Changing a nanobody against a dinitrogenase iron-molybdenum cofactor protein

The surface this nanobody covers takes in several strands, a stretch of helix and the loop that follows it, with greasy side chains lying among lysines and exposed backbone. It belongs to a dinitrogenase iron-molybdenum cofactor protein from Eubacteriales, possibly one domain of it.

The target sequence: MKVAVPSEGSNICTHFGHCESFTIAEVEDGKVLNKKVLDAPPHEPGLLPRLLAGEGVNVVIAGGMGSRAQDLFAQQNIKVISGASGPIDDALVAFIKGILKTGPNVCDH

The starting nanobody: QVQLQESGGGLVQAGGSLRVSCAASGRPIRLFVMAWFRQAPGKEREFLAAMALVGATEYGDSVRGRFTISRDYAKNSVDLQLDGLRPEDTAVYYCAASDGYQLTEPEEEFDYWGQGTQVTVSS

Backbone model:
């Protein structure tokens, strides 16, 4: 399974629409097999969901994400987990263990 | 959105083994927390096992060490291997799916349920 995380350095990007990059991690059998970082694409409606779908992404773990963006991901059969924060690697480990905890979705831009 | 159908129930002697299967259609099981529950007549539904999106598992105390949850992405199915069966394991076994992402989702977060398969353990 592939997981995408909007990224600001080694941390989850606080605001989906303003992130520098996306970390794509391949996870299997309780482990992160590999990771890669892609630069954030231009801001166009539906562009990012289609690009991540083309990469084979199944799940996005994000900080804040507006309902319009979440709908666009759903159209690509991509599950969105919003309200995550902190280090990307900690979130990936918690997600793999099934113990990832999230706060309220505070971003809608 | 996802439809679930259990199979593989039946009559088995105490100490025996049985494998129950849950076939999913409509959506890939990798997008769900998958779980097994059971319910005997006159009792509350009991949690047996769950599997998170990336394969982490949890078991109910009464079945830990005897039951094993597994999945097959090619068949889009989740199985529960039932070993060391006892008469008190007699129940209808239900497959369930949740749109959540936590291994310990409460029963109320499971919106998709199969019809159940009967397991009967003779003494």
């Amino acid at each position: 399974m592939k997981v995408a995380v909007p990224s600001e350095g080694s941390n989850i990007c606080t605001h989906f629409g303003h992130c520098e990059s996306f970390t794509i991690a391949e996870v299997e059998d309780g482990k992160v097999l590999n990771k890669k970082v892609l630069d954030a694409p231009p801001h166009e409606p539906g562009l990012l969901p289609r690009l991540l779908a083309g990469e084979g992404v199944n799940v996005v773990i994000a900080g804040g994400m507006g309902s319009r963006a979440q709908d666009l991901f759903a159209q690509q059969n991509i599950k969105v987990i919003s309200g995550a924060s902190g280090p990307i690697d900690d979130a990936l480990v918690a997600f793999i263990k099934g113990i990832l905890k999230t706060g309220p979705n505070v971003c809608d831009h | 959105q996802v439809q679930l159908q259990e199979s593989g129930g039946g009559l088995v002697q105490a100490g025996g083994s049985l494998r129950v299967s849950c076939a999913a259609s409509g959506r890939p099981i990798r997008l769900f927390v998958m779980a097994w529950f059971r319910q005997a007549p006159g009792k509350e539904r009991e949690f047996l096992a769950a599997m998170a999106l990336v394969g982490a598992t949890e078991y109910g105390d009464s079945v830990r060490g005897r039951f094993t949850i597994s999945r097959d992405y090619a068949k889009n199915s989740v199985d529960l291997q039932l070993d060391g069966l006892r008469p008190e394991d007699t129940a209808v076994y239900y497959c369930a799916a949740s749109d959540g992402y936590q291994l310990t989702e409460p029963e109320e977060e499971f919106d998709y349920w199969g019809q159940g398969t009967q397991v009967t353990v003779s003494s």

Residues are numbered sequentially along each chain, not by an antibody scheme. Structures and outcomes alike are computed, with a prediction rather than an experiment deciding each verdict.

At the start, the binder's CDR1 lies by target Met1 and Lys79, CDR2 reaches the helix at Phe95 to Lys97, and CDR3 follows the loop from Gly98 to Thr102. Each step alters the incumbent, the best design so far, and is compared with it.

The first step is G100I, in CDR3, where binder Gly100 only grazes target Lys79. The change is predicted to destabilize the complex severely. The variant cannot be placed reliably on the target, so its contacts are unknown. Glycine allows backbone angles that isoleucine resists, and the loop may need them.

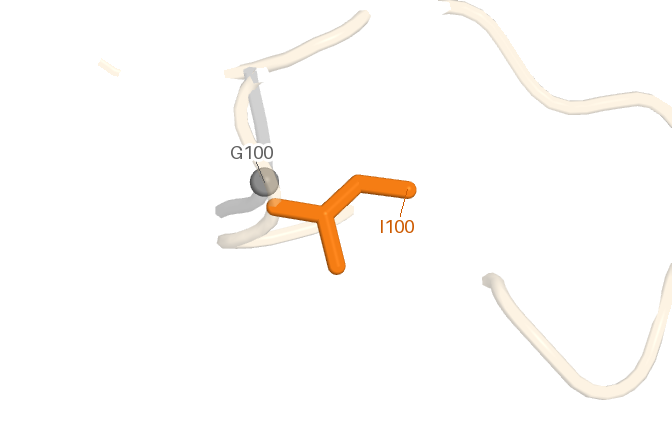
G100I, with the old side chain gray and the new one orange; target residues are blue in these close-ups, but none is near enough to draw here. Here and below, any dashes link polar atoms that lie close in one sampled model; a bond that most other predictions lack is treated as absent in the text.

L103W replaces a CDR3 leucine that rests against target Gly98 and shares a backbone-to-backbone hydrogen bond with it. In silico, it underperforms by a wide margin. No dependable binding arrangement emerges; perhaps the large indole ring cannot fit where the two backbones come so close.

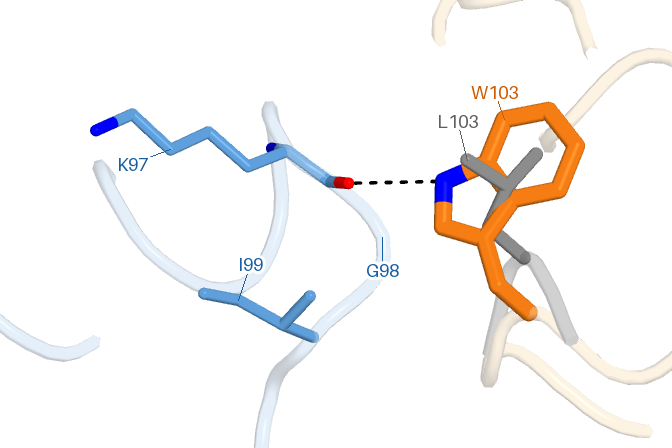
L103W with target Lys97, Gly98 and Ile99.

A52G removes the methyl group of a CDR2 alanine that just brushes target Gly98. Predicted binding is essentially unchanged, and the incumbent stays. The glycine makes no lasting contact, so that light touch seems to contribute little.

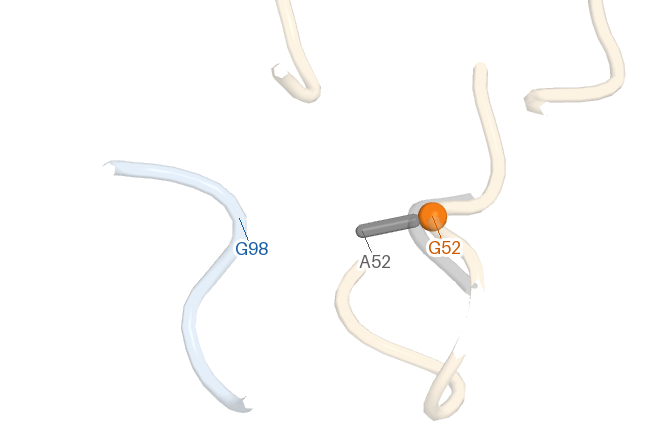
A52G beside target Gly98.

Next door, L53F alters a leucine nestled against target Met1, Lys79 and Phe95. This is predicted to impair binding badly. The model finds no convincing placement for the variant. Phenylalanine is also hydrophobic, so its larger, flat shape is the likelier trouble.

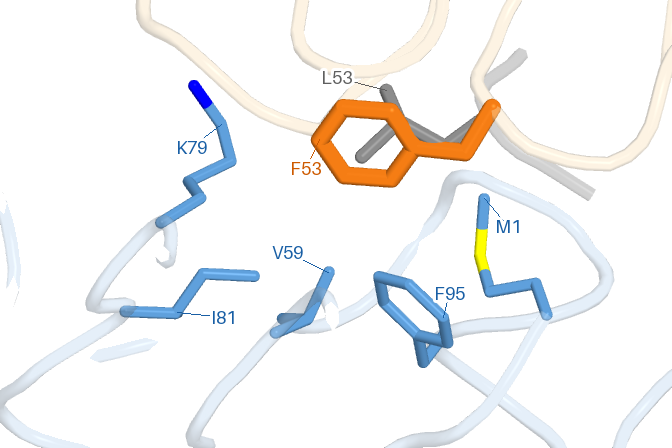
L53F among target Met1, Val59, Lys79, Ile81 and Phe95.

Y101H changes a CDR3 tyrosine that leans on target Ile81, Leu100 and Thr102 and hydrogen-bonds to that threonine. The variant outperforms in silico and becomes the incumbent. Histidine gives up Thr102 but keeps Ile81 and Leu100 and bonds to the Leu100 backbone, while the backbone of binder Gly100 gains a bond to target Lys79. The shorter ring, with its polar nitrogens, may let CDR3 settle more snugly.

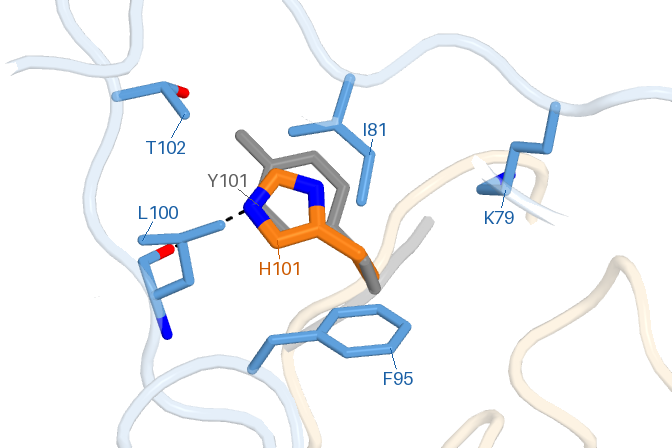
Y101H with target Lys79, Ile81, Phe95, Leu100 and Thr102.

R30H+L53R alters two loops. Arg30, in CDR1, lies against target Met1 and Asn58, and binder Leu53 against target Lys79 and Phe95. Together the changes are predicted to destabilize the complex greatly, and no trustworthy structure results. A positive charge between a lysine and a phenylalanine is a plausible cause, though the pair does not isolate it.

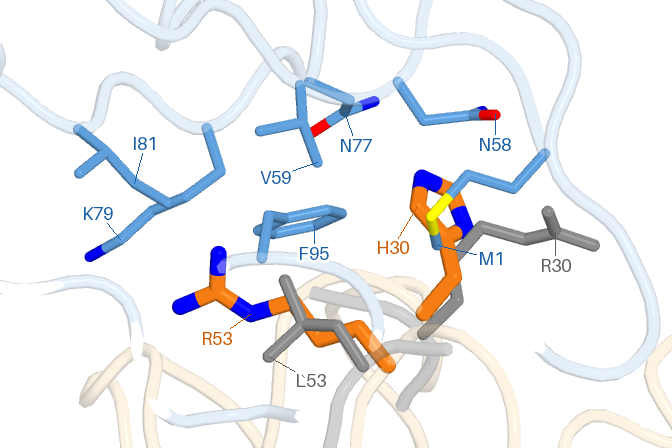
R30H+L53R with nearby target residues, including Met1, Asn58, Lys79 and Phe95.

V54A trims a CDR2 valine that touches target Val27, Phe95 and Ile96. The change is predicted to stabilize the complex and is carried forward with His101. Alanine loses Val27 but keeps both helix residues. Fewer contacts can make a better fit: the valine may have held the loop slightly away from the helix.

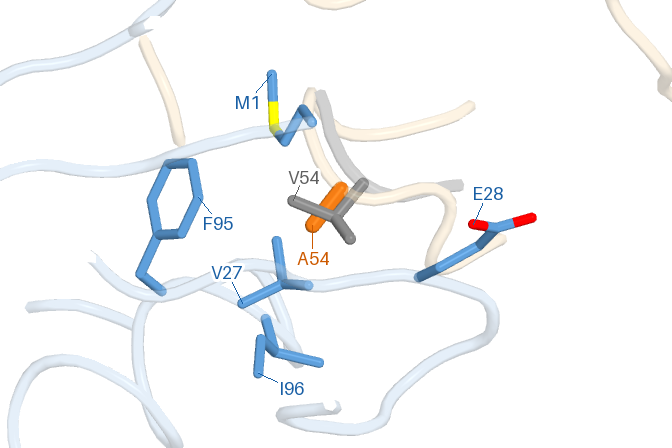
V54A with target Met1, Val27, Glu28, Phe95 and Ile96.

E58D shortens a CDR2 glutamate that has no regular partner on the target. The variant performs on a par with the incumbent in silico and is not kept. Aspartate retains the charge and likewise stays clear of the target.

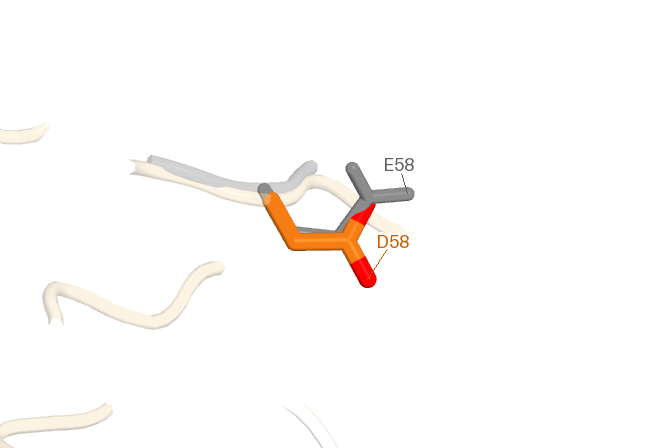
E58D, with no target residue near enough to draw.

R30S takes away the binder's long arginine, which in this incumbent touches only target Asn58. Predicted binding hardly moves, so arginine stays. Serine does not reach the target, suggesting that the Asn58 contact is dispensable.

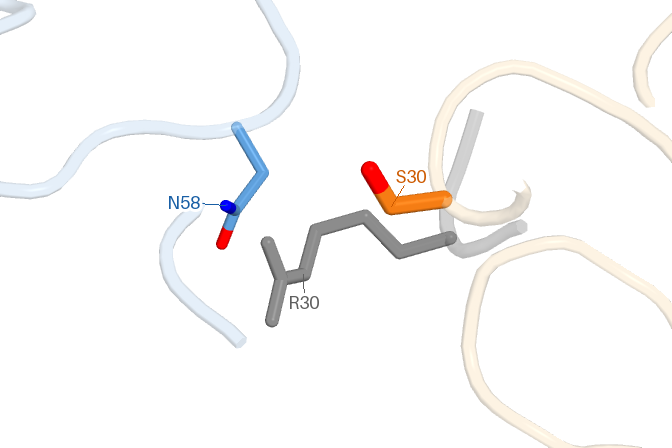
R30S beside target Asn58.

R30G+H101L removes the same arginine from target Asn58 and replaces the histidine that touches target Ile81 and Leu100 and bonds to the Leu100 backbone. The pair is predicted to impair binding. Leucine keeps both hydrophobic contacts but cannot form the bond. Gly30 only skims target Met1, and binder Leu31 loses target Asn77. Since serine is tolerated at 30, the missing bond is a natural suspect, but glycine could also loosen CDR1.

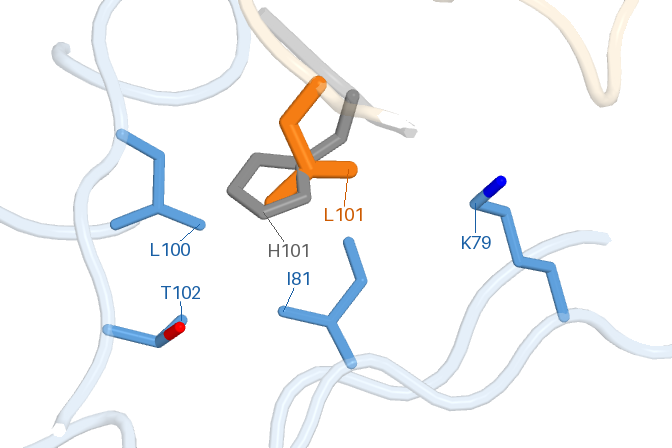
H101L, one change of the pair, with target Lys79, Ile81, Leu100 and Thr102.

F32Y+D99N combines a CDR1 phenylalanine that makes no consistent target contact with a CDR3 aspartate whose backbone bonds to target Lys79. Predicted stability stays level, and neither change is adopted. Tyr32 remains out of contact, and Asn99 keeps the bond, as suits an interaction made by the main chain. Binder Arg27 gains a hydrogen bond to target Asn77, without evident benefit.

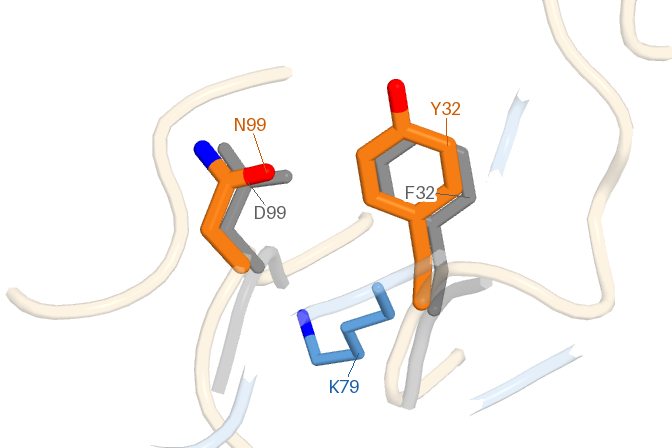
F32Y+D99N with target Lys79.

A54L enlarges the binder alanine that sits against target Phe95 and Ile96. It underperforms heavily in silico. Leucine adds target Met1 and Val27 to those contacts, but in CDR1 Arg30 loses target Asn58 and Leu31 loses target Asn77. With alanine ahead of both valine and leucine, bulk here seems to lever the binder away elsewhere.

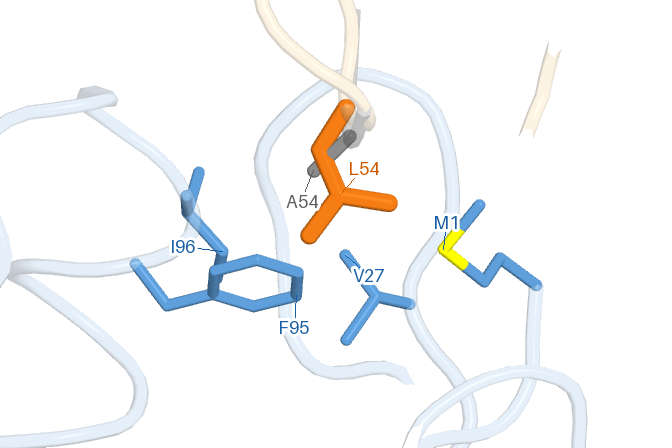
A54L with target Met1, Val27, Phe95 and Ile96.

L53R+A56P changes two CDR2 residues, the leucine on target Lys79 and Phe95 and an alanine on target Lys97. A steep loss of binding is predicted, and the variant's position on the target is uncertain. Both pairs containing Arg53 fare badly, which casts suspicion on it, although proline might distort the loop by itself.

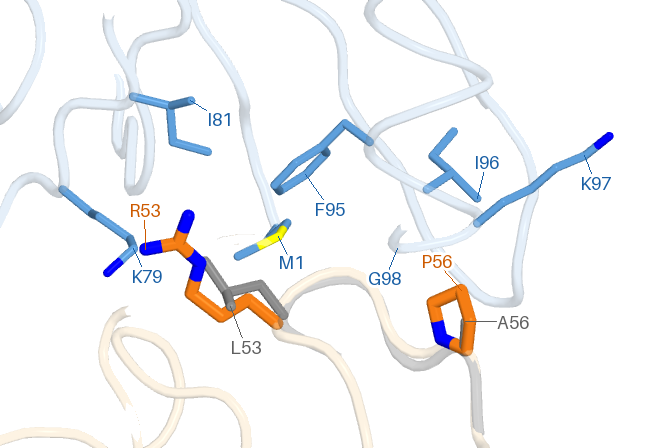
L53R+A56P laid onto the earlier design's pose, with target residues including Lys79, Phe95 and Lys97.

D99N now comes alone, at the binder aspartate whose backbone bonds to target Lys79. It neither outperforms nor underperforms in silico, and the incumbent stands. The bond survives, and binder Arg27 again bonds to target Asn77. Even beside a lysine, the negative charge appears unnecessary.

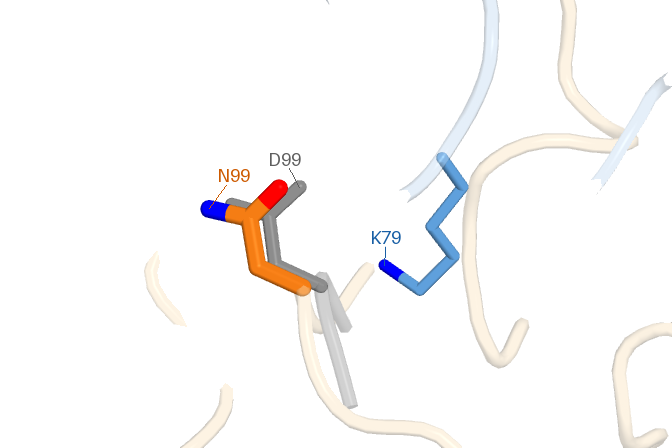
D99N beside target Lys79.

L53F returns, now in a binder carrying Ala54 and His101, with the leucine touching target Lys79 and Phe95. It is predicted to destabilize the complex sharply. This time contacts can be read: the ring also meets target Met1 and Ile81, and binder His101 reaches target Thr102, but binder Leu31 loses its backbone bond to target Lys79. The ring probably crowds that lysine.

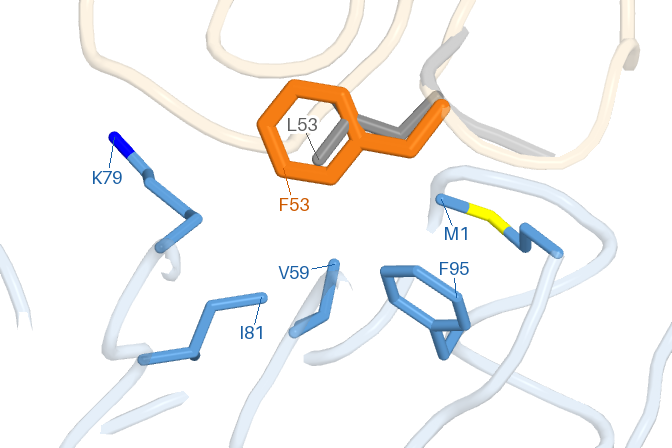
L53F in this incumbent, with target Met1, Val59, Lys79, Ile81 and Phe95.

H101G+L103D replaces the histidine on target Ile81 and Leu100, bonded to the latter's backbone, and the leucine whose backbone pairs with target Gly98. The variant falls far behind in silico. Glycine merely brushes target Lys79. Asp103 touches Gly98 without the backbone bond and forms a salt bridge with target Lys101, while binder Gln102 moves against target Ile81. These gains apparently cannot repay the lost ring and bonds, though the blame cannot be divided between the changes.

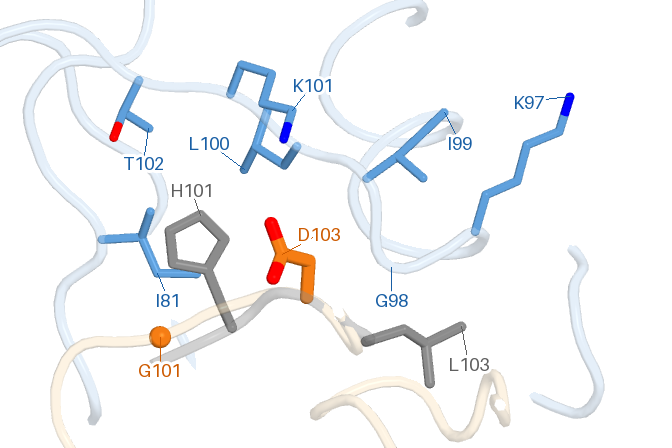
H101G+L103D with target Ile81 and Lys97 through Thr102.

L53I swaps the binder leucine on target Lys79 and Phe95 for its isomer. The prediction shows no real change in binding, and leucine is retained. Isoleucine keeps both contacts and adds target Met1, while binder His101 picks up target Thr102. The site seems to accept an aliphatic side chain of this size with either branching.

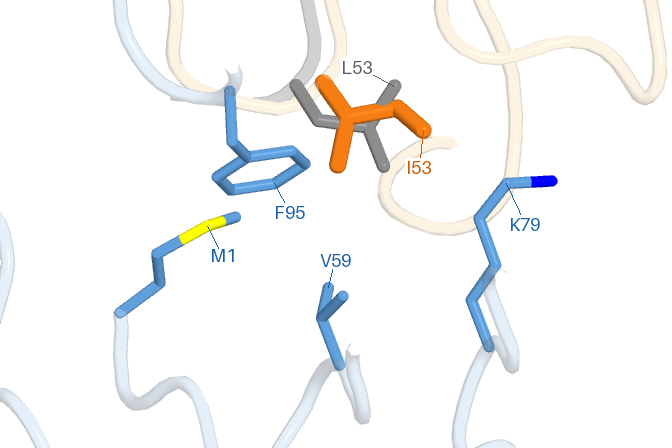
L53I with target Met1, Val59, Lys79 and Phe95.

Q102R+F110Y changes two CDR3 residues: a glutamine that hydrogen-bonds to the backbone of target Leu100, and a phenylalanine with no persistent target contact. The pair is predicted to improve binding and becomes the incumbent. Arginine bonds to the backbones of both target Ile99 and Leu100 and lies along those residues, while Tyr110 stays off the target. Arginine's reach and multiple donors offer a likely explanation, but neither change is tested alone.

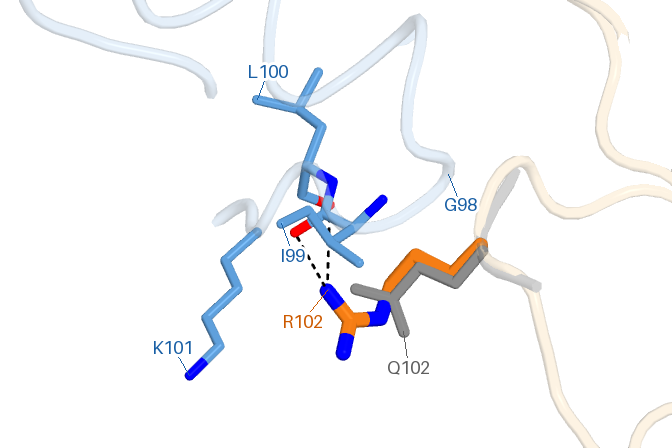
Q102R, one change of the pair, with target Gly98, Ile99, Leu100 and Lys101.

G55N+D99N alters a CDR2 glycine with no firm target contact and the aspartate whose backbone bonds to target Lys79. The complex is predicted to be about as stable as before, so the incumbent holds. Asn55 finds no partner and Asn99 preserves the bond. Binder Pro28 comes against target Asn77, to no apparent advantage.

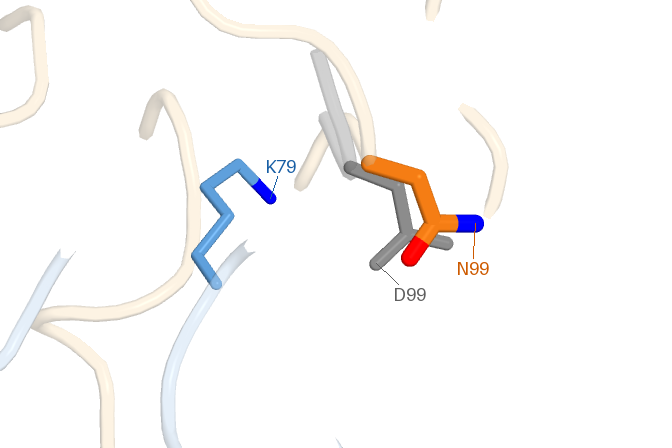
D99N, one change of the pair, beside target Lys79.

The best design overall carries V54A+Y101H+Q102R+F110Y. It far outperforms the starting nanobody in silico, and its interface is predicted with confidence.

Its sequence: QVQLQESGGGLVQAGGSLRVSCAASGRPIRLFVMAWFRQAPGKEREFLAAMALAGATEYGDSVRGRFTISRDYAKNSVDLQLDGLRPEDTAVYYCAASDGHRLTEPEEEYDYWGQGTQVTVSS

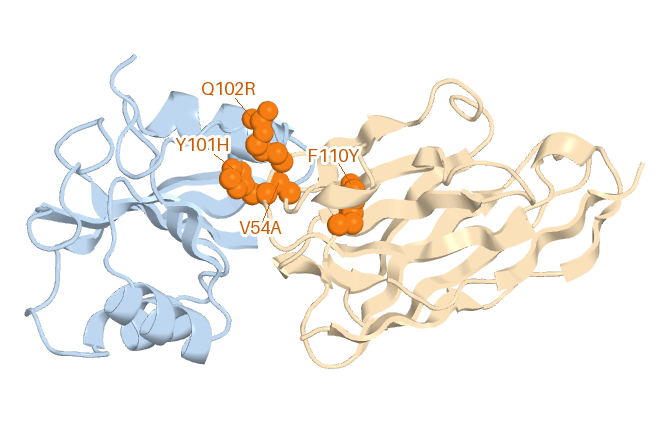
The whole final complex, with the target pale blue, the binder pale orange and the side chains that differ from the start as orange spheres.

The predictions favor a binder that hydrogen-bonds to the exposed backbone of target Gly98 to Leu100. Histidine at binder position 101 does so while covering target Ile81 and Leu100. Arginine at 102, supported only together with Tyr110, adds bonds to target Ile99 and Leu100, and binder Leu103 pairs its backbone with target Gly98. Target Lys79 is a second anchor, held by the backbones of binder residues 31 and 99, with aspartate or asparagine serving equally at 99.

In CDR2 the predictions favor modest hydrophobic side chains: leucine or isoleucine at 53, against target Met1, Lys79 and Phe95, and alanine at 54, against target Ile96, with binder Ala56 resting on target Lys97. The changes tried singly at binder positions 30, 52 and 58 matter little. The predictions argue against added bulk, namely Phe53, Leu54, Trp103 or isoleucine in place of the binder's Gly100, and, less certainly, against arginine at 53 or giving up the polar ring at 101. On this surface, extra contacts do not appear to pay when they displace existing ones.